The starting design is a 91-residue minibinder set against a 5'-deoxynucleotidase from Bacillota. Its third and fourth helices, and the loop joining them, make most of the contacts. All structures and binding outcomes here are computed by a model, and none has been measured.

Target sequence: MRRYLEFIKEVEGLKSTLRTAWTATGRQESTAEHSWRLALGAAVLCCEFPELDREKVMLMCLVHDLGELYTGDVSAALRPDEGEKHRQEQLDVSRATKAISGPCAKEIMALCEEYNQGQTPEARFVKAMDKAETIIQHSQGANPPDFDYEFNLSYGMEYFQENEKLKELRTLMDEETGEAQHRSLQYG

Starting binder sequence: MALTEEQADKFKEALREYLRRAREEYKKNPNAPDDGEFFGKILKAALKEQGFTDEEVAQLAFRAYSIIESAPGASAETLFEQYKKVVAASQ

The two are predicted to dock like this:
Amino acid sequence: MRRYLEFIKEVEGLKSTLRTAWTATGRQESTAEHSWRLALGAAVLCCEFPELDREKVMLMCLVHDLGELYTGDVSAALRPDEGEKHRQEQLDVSRATKAISGPCAKEIMALCEEYNQGQTPEARFVKAMDKAETIIQHSQGANPPDFDYEFNLSYGMEYFQENEKLKELRTLMDEETGEAQHRSLQYG
Amino acid sequence: MALTEEQADKFKEALREYLRRAREEYKKNPNAPDDGEFFGKILKAALKEQGFTDEEVAQLAFRAYSIIESAPGASAETLFEQYKKVVAASQ
């Protein structure tokens, strides 16, 4: 049980890892909050996708950003290609799960890698839900006055083209983005 | 990486150019991949054009990348302010 406690203490850092997204009240959101709403939204929508492994989807959502715990560490920054970035993310997830070592740590690391590869149906679904959570947060948030809503109309589009349900969701999300853009022009 | 005031201005200009190029890529291909390999190359090119050395480009791009990836609509000024928070937190 000591190893479990150490793991839970280590991941507290995601509550302090701030994203460039804001709540409706103007507070900068954390990676932990993003991952929570991502998992909740994915769990609900997964009812429309019975072919997906819902448990796997939910766990992938919760762990997909564990690599954000150590964004200050630098050694891979001397490598210019993206292969080095993915290797650094693998090392960071391994560091985050070090306390629990064994099958659970291996499962978490495999889920993060599957998400990053973006090839399985579950990983592609989680990619879509991750973009959705971010875009929706930007449509709701008290964003900086110079926020570029037009960019969000293109962001992550590829993941929503795979079926008609995701296309419909994206259309509704983009309507919300347009409304947020309109509001920002009236005030700024 | 800590930046001088002159370097901060150059970094912000590189971020503006990155955002302009990324927008143009989405115009050409609305389904363009939005992964770090694609956007990382654009950002590194913009940094090199502002005169950063290869080592500086690697450090700046690595730290800025996750910030940019999670904030597609953020301005260069907002991305730079977040970059400063990330650097301060790592010290």

The loop carrying binder Pro72 and Gly73 lies against target Asp148, Phe151, Asn152 and Tyr155. Helix 3 runs past target residues 71 to 74, Lys85 and Gln88, while helix 4 meets target Leu18, Thr20, Trp22 and Gln28. Farther out, binder Arg23 and Asp34 form salt bridges with target Asp148 and Lys131, respectively. Every replacement below is made in the binder, on the running best, which is initially this design.

The first variant changes alanine 22 to phenylalanine, tyrosine 26 to serine and alanine 71 to tyrosine. Ala22 and Tyr26 rest on target Phe151, Tyr26 also meets Ser154, and Ala71 lies against target Thr20. One would expect this variant to bind far more weakly than the running best. The model cannot place it reliably. Crowding where the alanines sat, or loss of the Tyr26 ring, could be responsible.

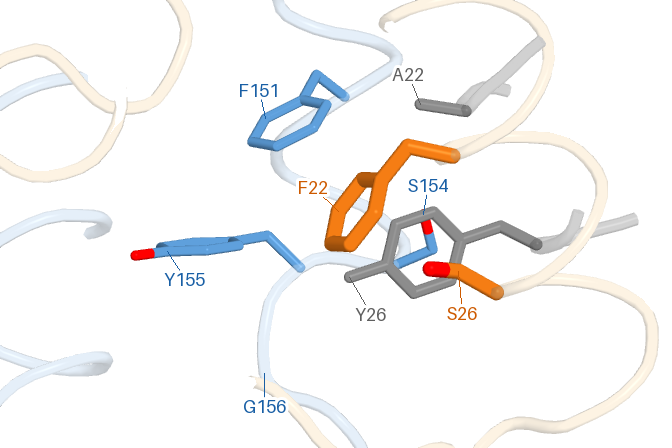
Tyrosine 26 to serine and alanine 22 to phenylalanine near target Phe151, Ser154 and Tyr155, with old side chains gray, new ones orange and target residues blue. Dashes in these pictures mark polar contacts in a single prediction; a bond that most other predictions lack is treated as absent in the text.

Next come phenylalanine 62 to histidine, arginine 63 to leucine and glutamine 82 to arginine. Phe62 contacts target Val74 and Gln88, Arg63 hydrogen-bonds to the target backbone at Thr71 and Gly72, and Gln82 bonds to target Gln28 and the Leu18 backbone. Predicted engagement of the target wanes sharply, and no dependable pose emerges. Several contacts are disturbed together, so no single replacement can be blamed.

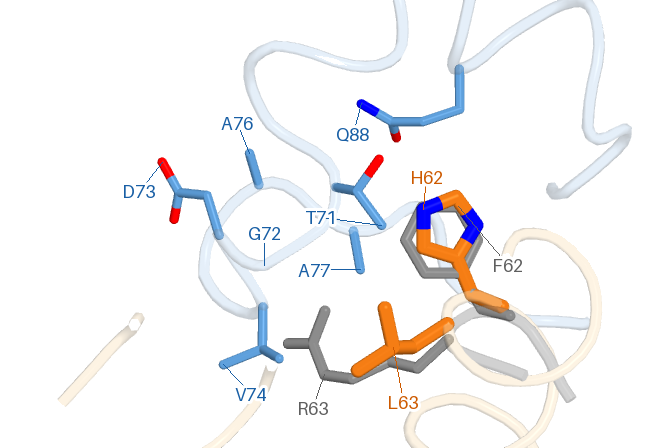
Phenylalanine 62 to histidine and arginine 63 to leucine beside target Thr71, Gly72, Val74 and Gln88.

Another variant combines asparagine 31 to threonine, phenylalanine 62 to tyrosine and serine 70 to valine. Apart from Phe62, the old residues only graze the target, Asn31 near Glu158 and Ser70 near Arg19. With these replacements, binding is likely to be comparable, so the running best stays. Thr31 meets target Glu158, Tyr62 meets Ala76 and Gln88, and Val70 meets Arg19, while binder Gly73 loses its bond to target Asn152. Keeping a large aromatic ring at 62 may explain the tolerance there.

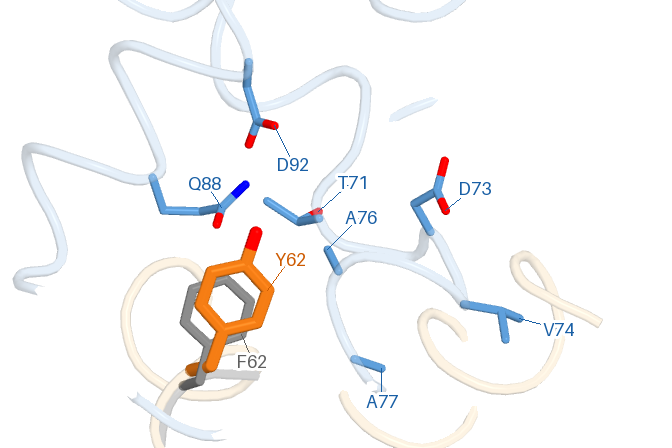
Phenylalanine 62 to tyrosine near target Val74, Ala76 and Gln88.

Now take aspartate 34 to arginine, serine 66 to threonine and glycine 73 to valine. Asp34 pairs with target Lys131, Ser66 skims target Glu68 and Thr71, and the Gly73 backbone bonds to target Asp148 and Asn152. The model estimates that these changes greatly diminish binding, and it finds no convincing placement. Plausibly, arginine repels the target lysine, or valine distorts a loop that needs glycine's flexibility.

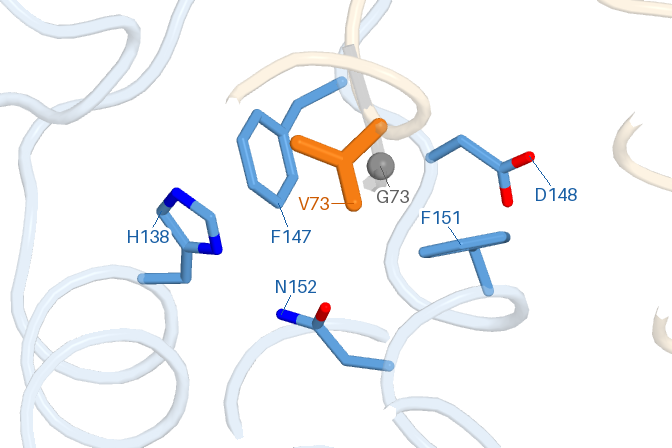
Glycine 73 to valine near target Asp148, Phe151 and Asn152.

Lysine 85 to alanine alters a binder residue that hydrogen-bonds to target Gln28. One would expect this variant to bind about as tightly as the running best, and it is not kept. Ala85 has no lasting contact with the target. The lysine's bond evidently adds little, perhaps because water serves both partners nearly as well.

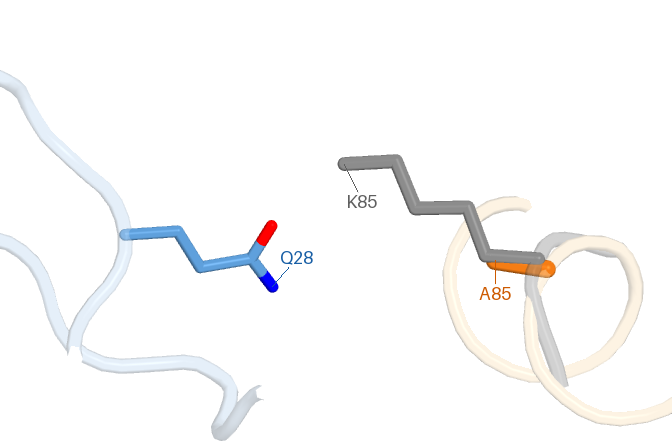
Lysine 85 to alanine opposite target Gln28.

Glutamate 77 to aspartate shortens an acidic side chain close to target Asp146. Predicted engagement persists essentially unchanged, as does the running best. Asp77 still sits near the same negative charge, so any repulsion probably remains.

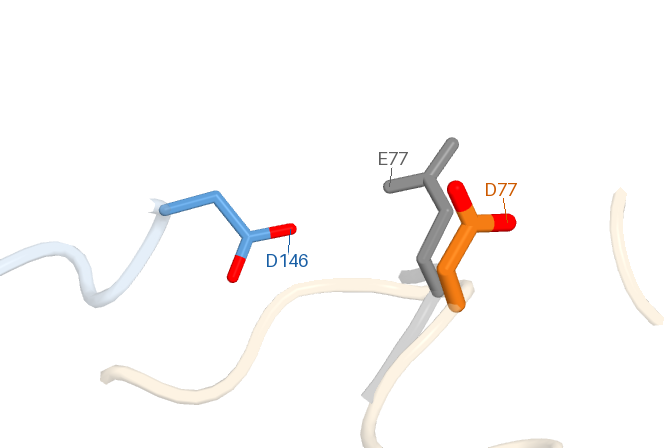
Glutamate 77 to aspartate beside target Asp146.

Proline 72 to tyrosine changes the loop residue lying on target Phe151 and Tyr155. If this replacement is made, binding is likely to be better, and the variant becomes the running best. Tyr72 reaches target Lys131, Thr134, Ile135, His138, Asn152 and Tyr155. Nearby contacts shift too, with binder Tyr26 gaining target Tyr155 and binder Ala22 leaving target Phe151. The likely reason for the gain is that tyrosine fills a recess proline cannot reach, its ring and hydroxyl suiting a partly nonpolar, partly polar lining.

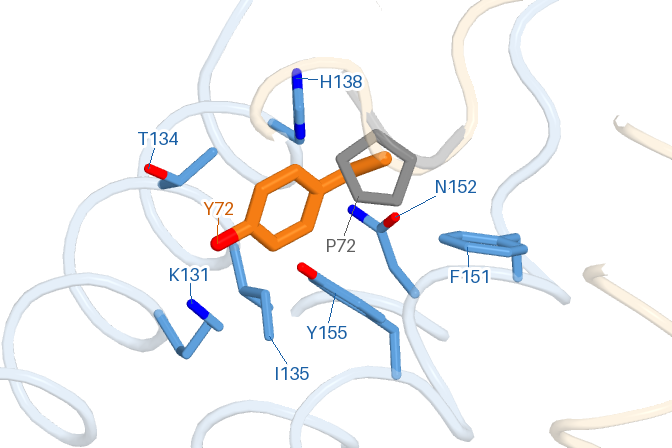
Proline 72 to tyrosine among target Lys131, Thr134, Ile135, His138, Asn152 and Tyr155.

The next variant has arginine 63 to valine, serine 66 to glutamate and serine 70 to aspartate. Arg63 now rests on target Val74, while Ser66 brushes target Glu68, Thr71 and Lys85, and Ser70 brushes target Arg19 and Thr20. The model estimates that the combination boosts binding, so all three are carried forward. Val63 sits on target Gly72, Glu66 forms a salt bridge with target Lys85, and Asp70 forms one with target Arg19 while its backbone bonds to Thr20. These pairings may outweigh the new acids' closeness to target Asp65, Glu68 and Glu89, though no replacement is tested alone.

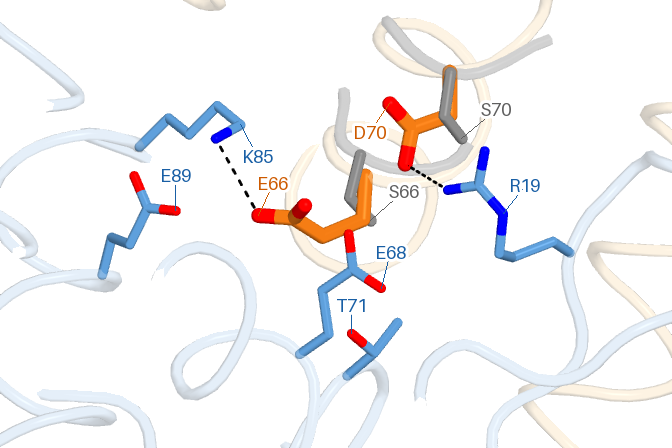
Serine 66 to glutamate and serine 70 to aspartate near target Arg19, Glu68, Lys85 and Glu89.

Leucine 19 to asparagine, alanine 32 to isoleucine and leucine 79 to isoleucine follow. Leu19 and Ala32 keep no steady hold on the target, and Leu79 only grazes target Thr20. One would expect this variant to bind more tightly, and it takes over as the running best. Of the new residues, only Ile32 even brushes the target, at Glu158. Elsewhere some contacts are lost and others gained, including a backbone bond from binder Asp34 to target Glu158. The contacts do not clearly explain the improvement.

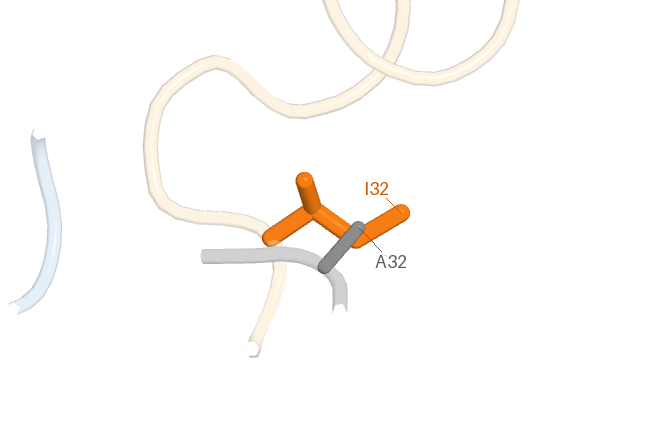
Alanine 32 to isoleucine, with no target residue close enough to be drawn.

Consider arginine 23 to glutamate, glutamate 37 to aspartate and glutamate 69 to methionine. Arg23 pairs with target Asp148 and lies on Phe151, and Glu37 skims target Glu82. Glu69 forms a salt bridge with target Lys85 and a backbone bond to Tyr155. Predicted engagement falls steeply, leaving the pose uncertain. The likely cause is that the variant gives up salt bridges at both 23 and 69 and points an acid toward target Asp148.

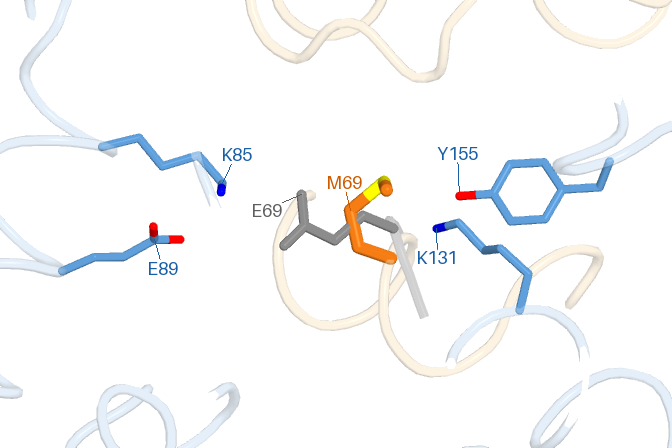
Glutamate 69 to methionine, laid onto the earlier design's pose, near target Lys85, Glu89, Lys131 and Tyr155.

Tyrosine 72 to proline restores the original residue where the ring contacts target Lys131, Thr134, Ile135, His138, Asn152 and Tyr155. With this replacement, binding is likely to be poorer, so tyrosine stays. Pro72 again reaches only target Phe151 and Tyr155. Having been changed alone in both directions, position 72 gives good evidence that filling the recess matters.

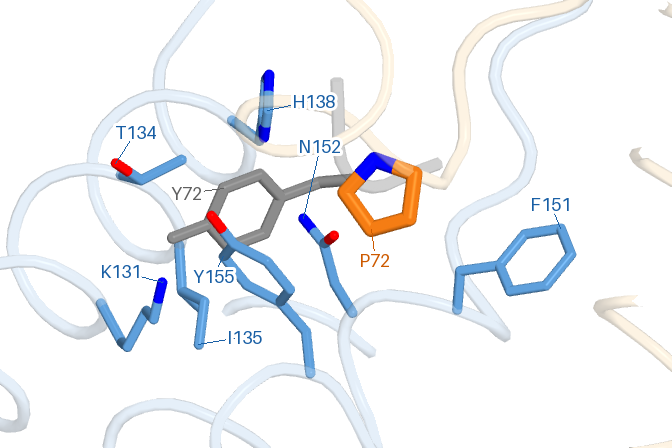
Tyrosine 72 to proline near target Ile135, His138, Phe151 and Tyr155.

A further variant carries proline 30 to tryptophan, lysine 85 to tyrosine and serine 90 to asparagine. Pro30 grazes target Ser154 and Met157, Lys85 bonds to target Gln28, and Ser90 bonds to the target Gly72 backbone. The model estimates that binding is much diminished. Yet Trp30 lies on target Met157, Glu158 and Gln161, Tyr85 bonds to the target Ser16 backbone, and Asn90 to the target Thr71 backbone. Binder Asp34 does lose its bond to target Glu158, but the contacts hardly account for so large a drop.

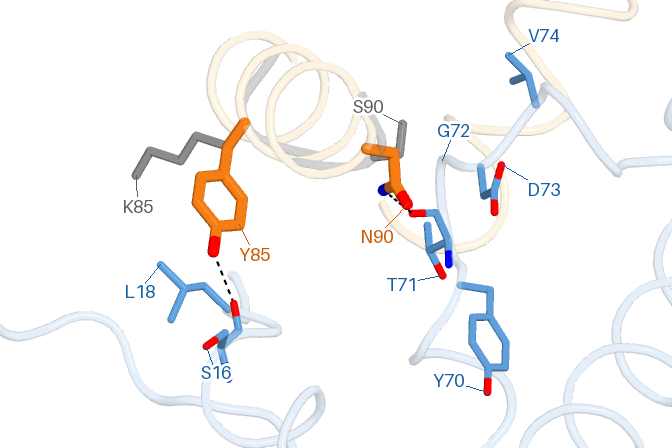
Serine 90 to asparagine and lysine 85 to tyrosine near target Ser16, Leu18, Thr71 and Gly72.

Next are lysine 41 to leucine, alanine 74 to arginine and glutamine 82 to methionine. Lys41 is in slight contact with target Glu82, as Ala74 is with target Thr20 and Phe147, while Gln82 bonds to target Leu18 and Gln28. One would expect far weaker binding than the running best's, and no trustworthy pose is found. Methionine cannot reproduce glutamine's hydrogen bonds, and arginine may crowd the loop.

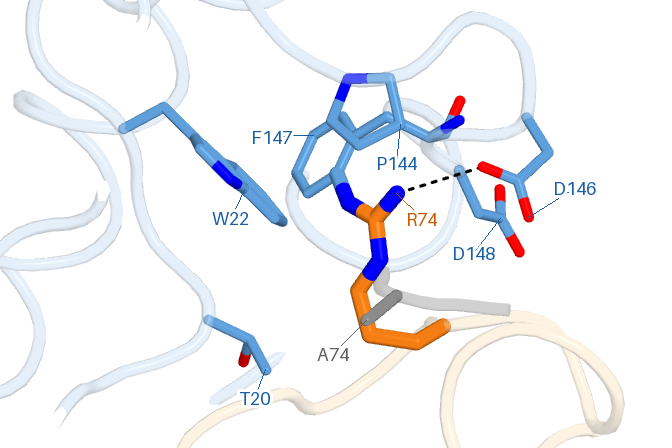
Alanine 74 to arginine near target Thr20, Trp22, Asp146 and Phe147.

Glutamine 59 to lysine, phenylalanine 62 to asparagine and glutamate 69 to tyrosine all fall in helix 3. Gln59 skims target Ala77 and Leu78, Phe62 rests on target Ala77, Lys85 and Gln88, and Glu69 pairs with that same lysine. Modelled engagement wanes greatly. Lys59 makes no stable contact, Asn62 retains only target Ala77, and Tyr69 merely brushes target Tyr155. Losing both ring packing and charge pairing around target Lys85 probably loosens the helix's hold.

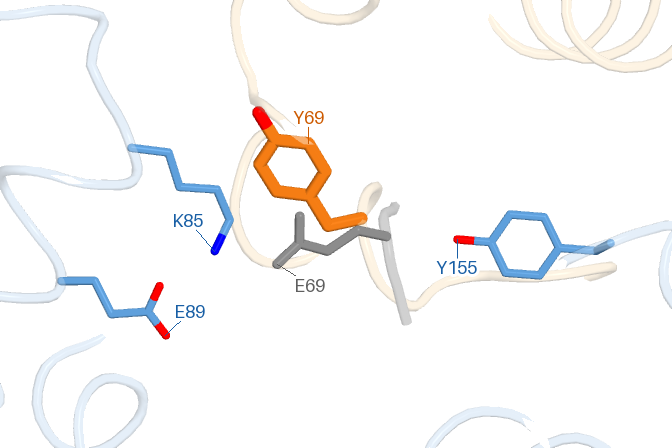
Glutamate 69 to tyrosine near target Lys85, Glu89 and Tyr155.

Another variant brings arginine 23 to histidine, serine 75 to phenylalanine and serine 90 to arginine. Arg23 pairs with target Asp148, and the serines hydrogen-bond to target Asp146 and Gly72, respectively. If these replacements are made, binding is likely to be much poorer, and the model settles on no reliable arrangement. Histidine is shorter than arginine and mostly uncharged, and bulky residues may not fit where the serines sit.

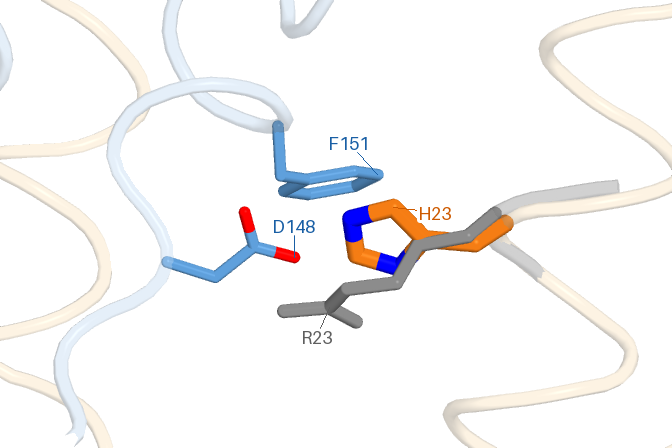
Arginine 23 to histidine, laid onto the earlier design's pose, beside target Asp148 and Phe151.

Arginine 23 to phenylalanine, glutamate 66 to tyrosine and glutamate 69 to tyrosine replace residues that form salt bridges, Arg23 with target Asp148 and both glutamates with target Lys85. The model estimates that this diminishes binding. Phe23 lies on target Glu150 and Phe151, Tyr66 on target Thr71, Lys85 and Glu89, and Tyr69 on target Lys85. Aromatic packing apparently recovers only part of what the charge pairs provide.

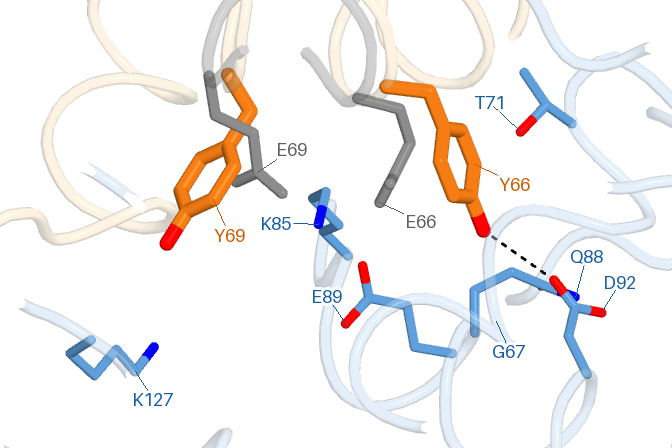
Glutamate 66 to tyrosine and glutamate 69 to tyrosine near target Thr71, Lys85 and Glu89.

Now take isoleucine 32 to histidine, phenylalanine 62 to leucine and glycine 73 to methionine. Ile32 grazes target Glu158, Phe62 rests on target Ala77, Lys85 and Gln88, and Gly73 makes backbone bonds to target Asp148 and Asn152. One would expect this variant to bind far more weakly, and its placement is unresolved. Losing the ring at 62 or the glycine at 73 could explain this, as both losses also feature in earlier variants predicted to bind poorly.

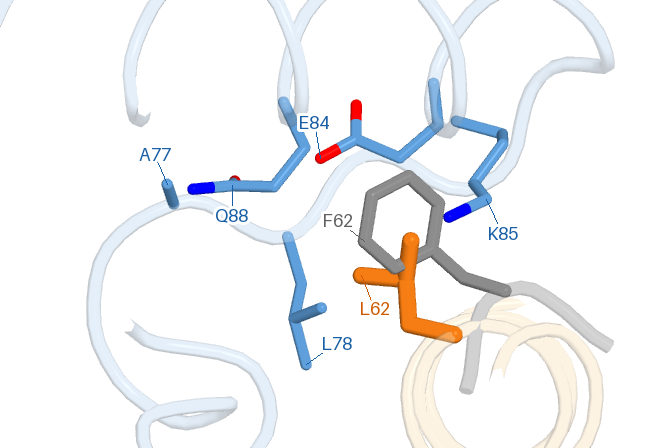
Phenylalanine 62 to leucine near target Ala77, Lys85 and Gln88.

The best design overall carries Asn19, Ile32, Val63, Glu66, Asp70, Tyr72 and Ile79 in place of the starting residues. It is predicted to bind far better than the start, with a confidently modelled interface.

Final binder sequence: MALTEEQADKFKEALREYNRRAREEYKKNPNIPDDGEFFGKILKAALKEQGFTDEEVAQLAFVAYEIIEDAYGASAETIFEQYKKVVAASQ

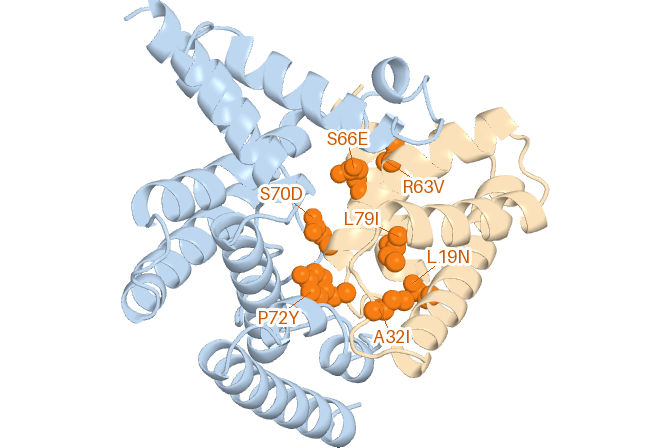
The whole final complex, with the target pale blue, the binder pale orange and side chains that differ from the start as orange spheres.

The predictions most clearly favor tyrosine over proline at binder position 72, filling the recess around target Ile135, His138 and Tyr155. The other preferences come mostly from combined replacements and are less certain. They favor acids at binder 66 and 69 for target Lys85, at 70 for target Arg19 and at 34 for target Lys131, with arginine at 23 for target Asp148. They also favor a large aromatic ring at binder 62 against target Gln88, glycine at 73 for backbone bonding, glutamine at 82 for target Leu18 and Gln28, and small polar serines at 75 and 90.

Binder position 85 tolerates alanine, and 77 accepts either acid. The predictions argue against reversing paired charges, trading salt bridges for aromatic bulk, and putting large side chains on the small residues in and beside the loop between helices 3 and 4.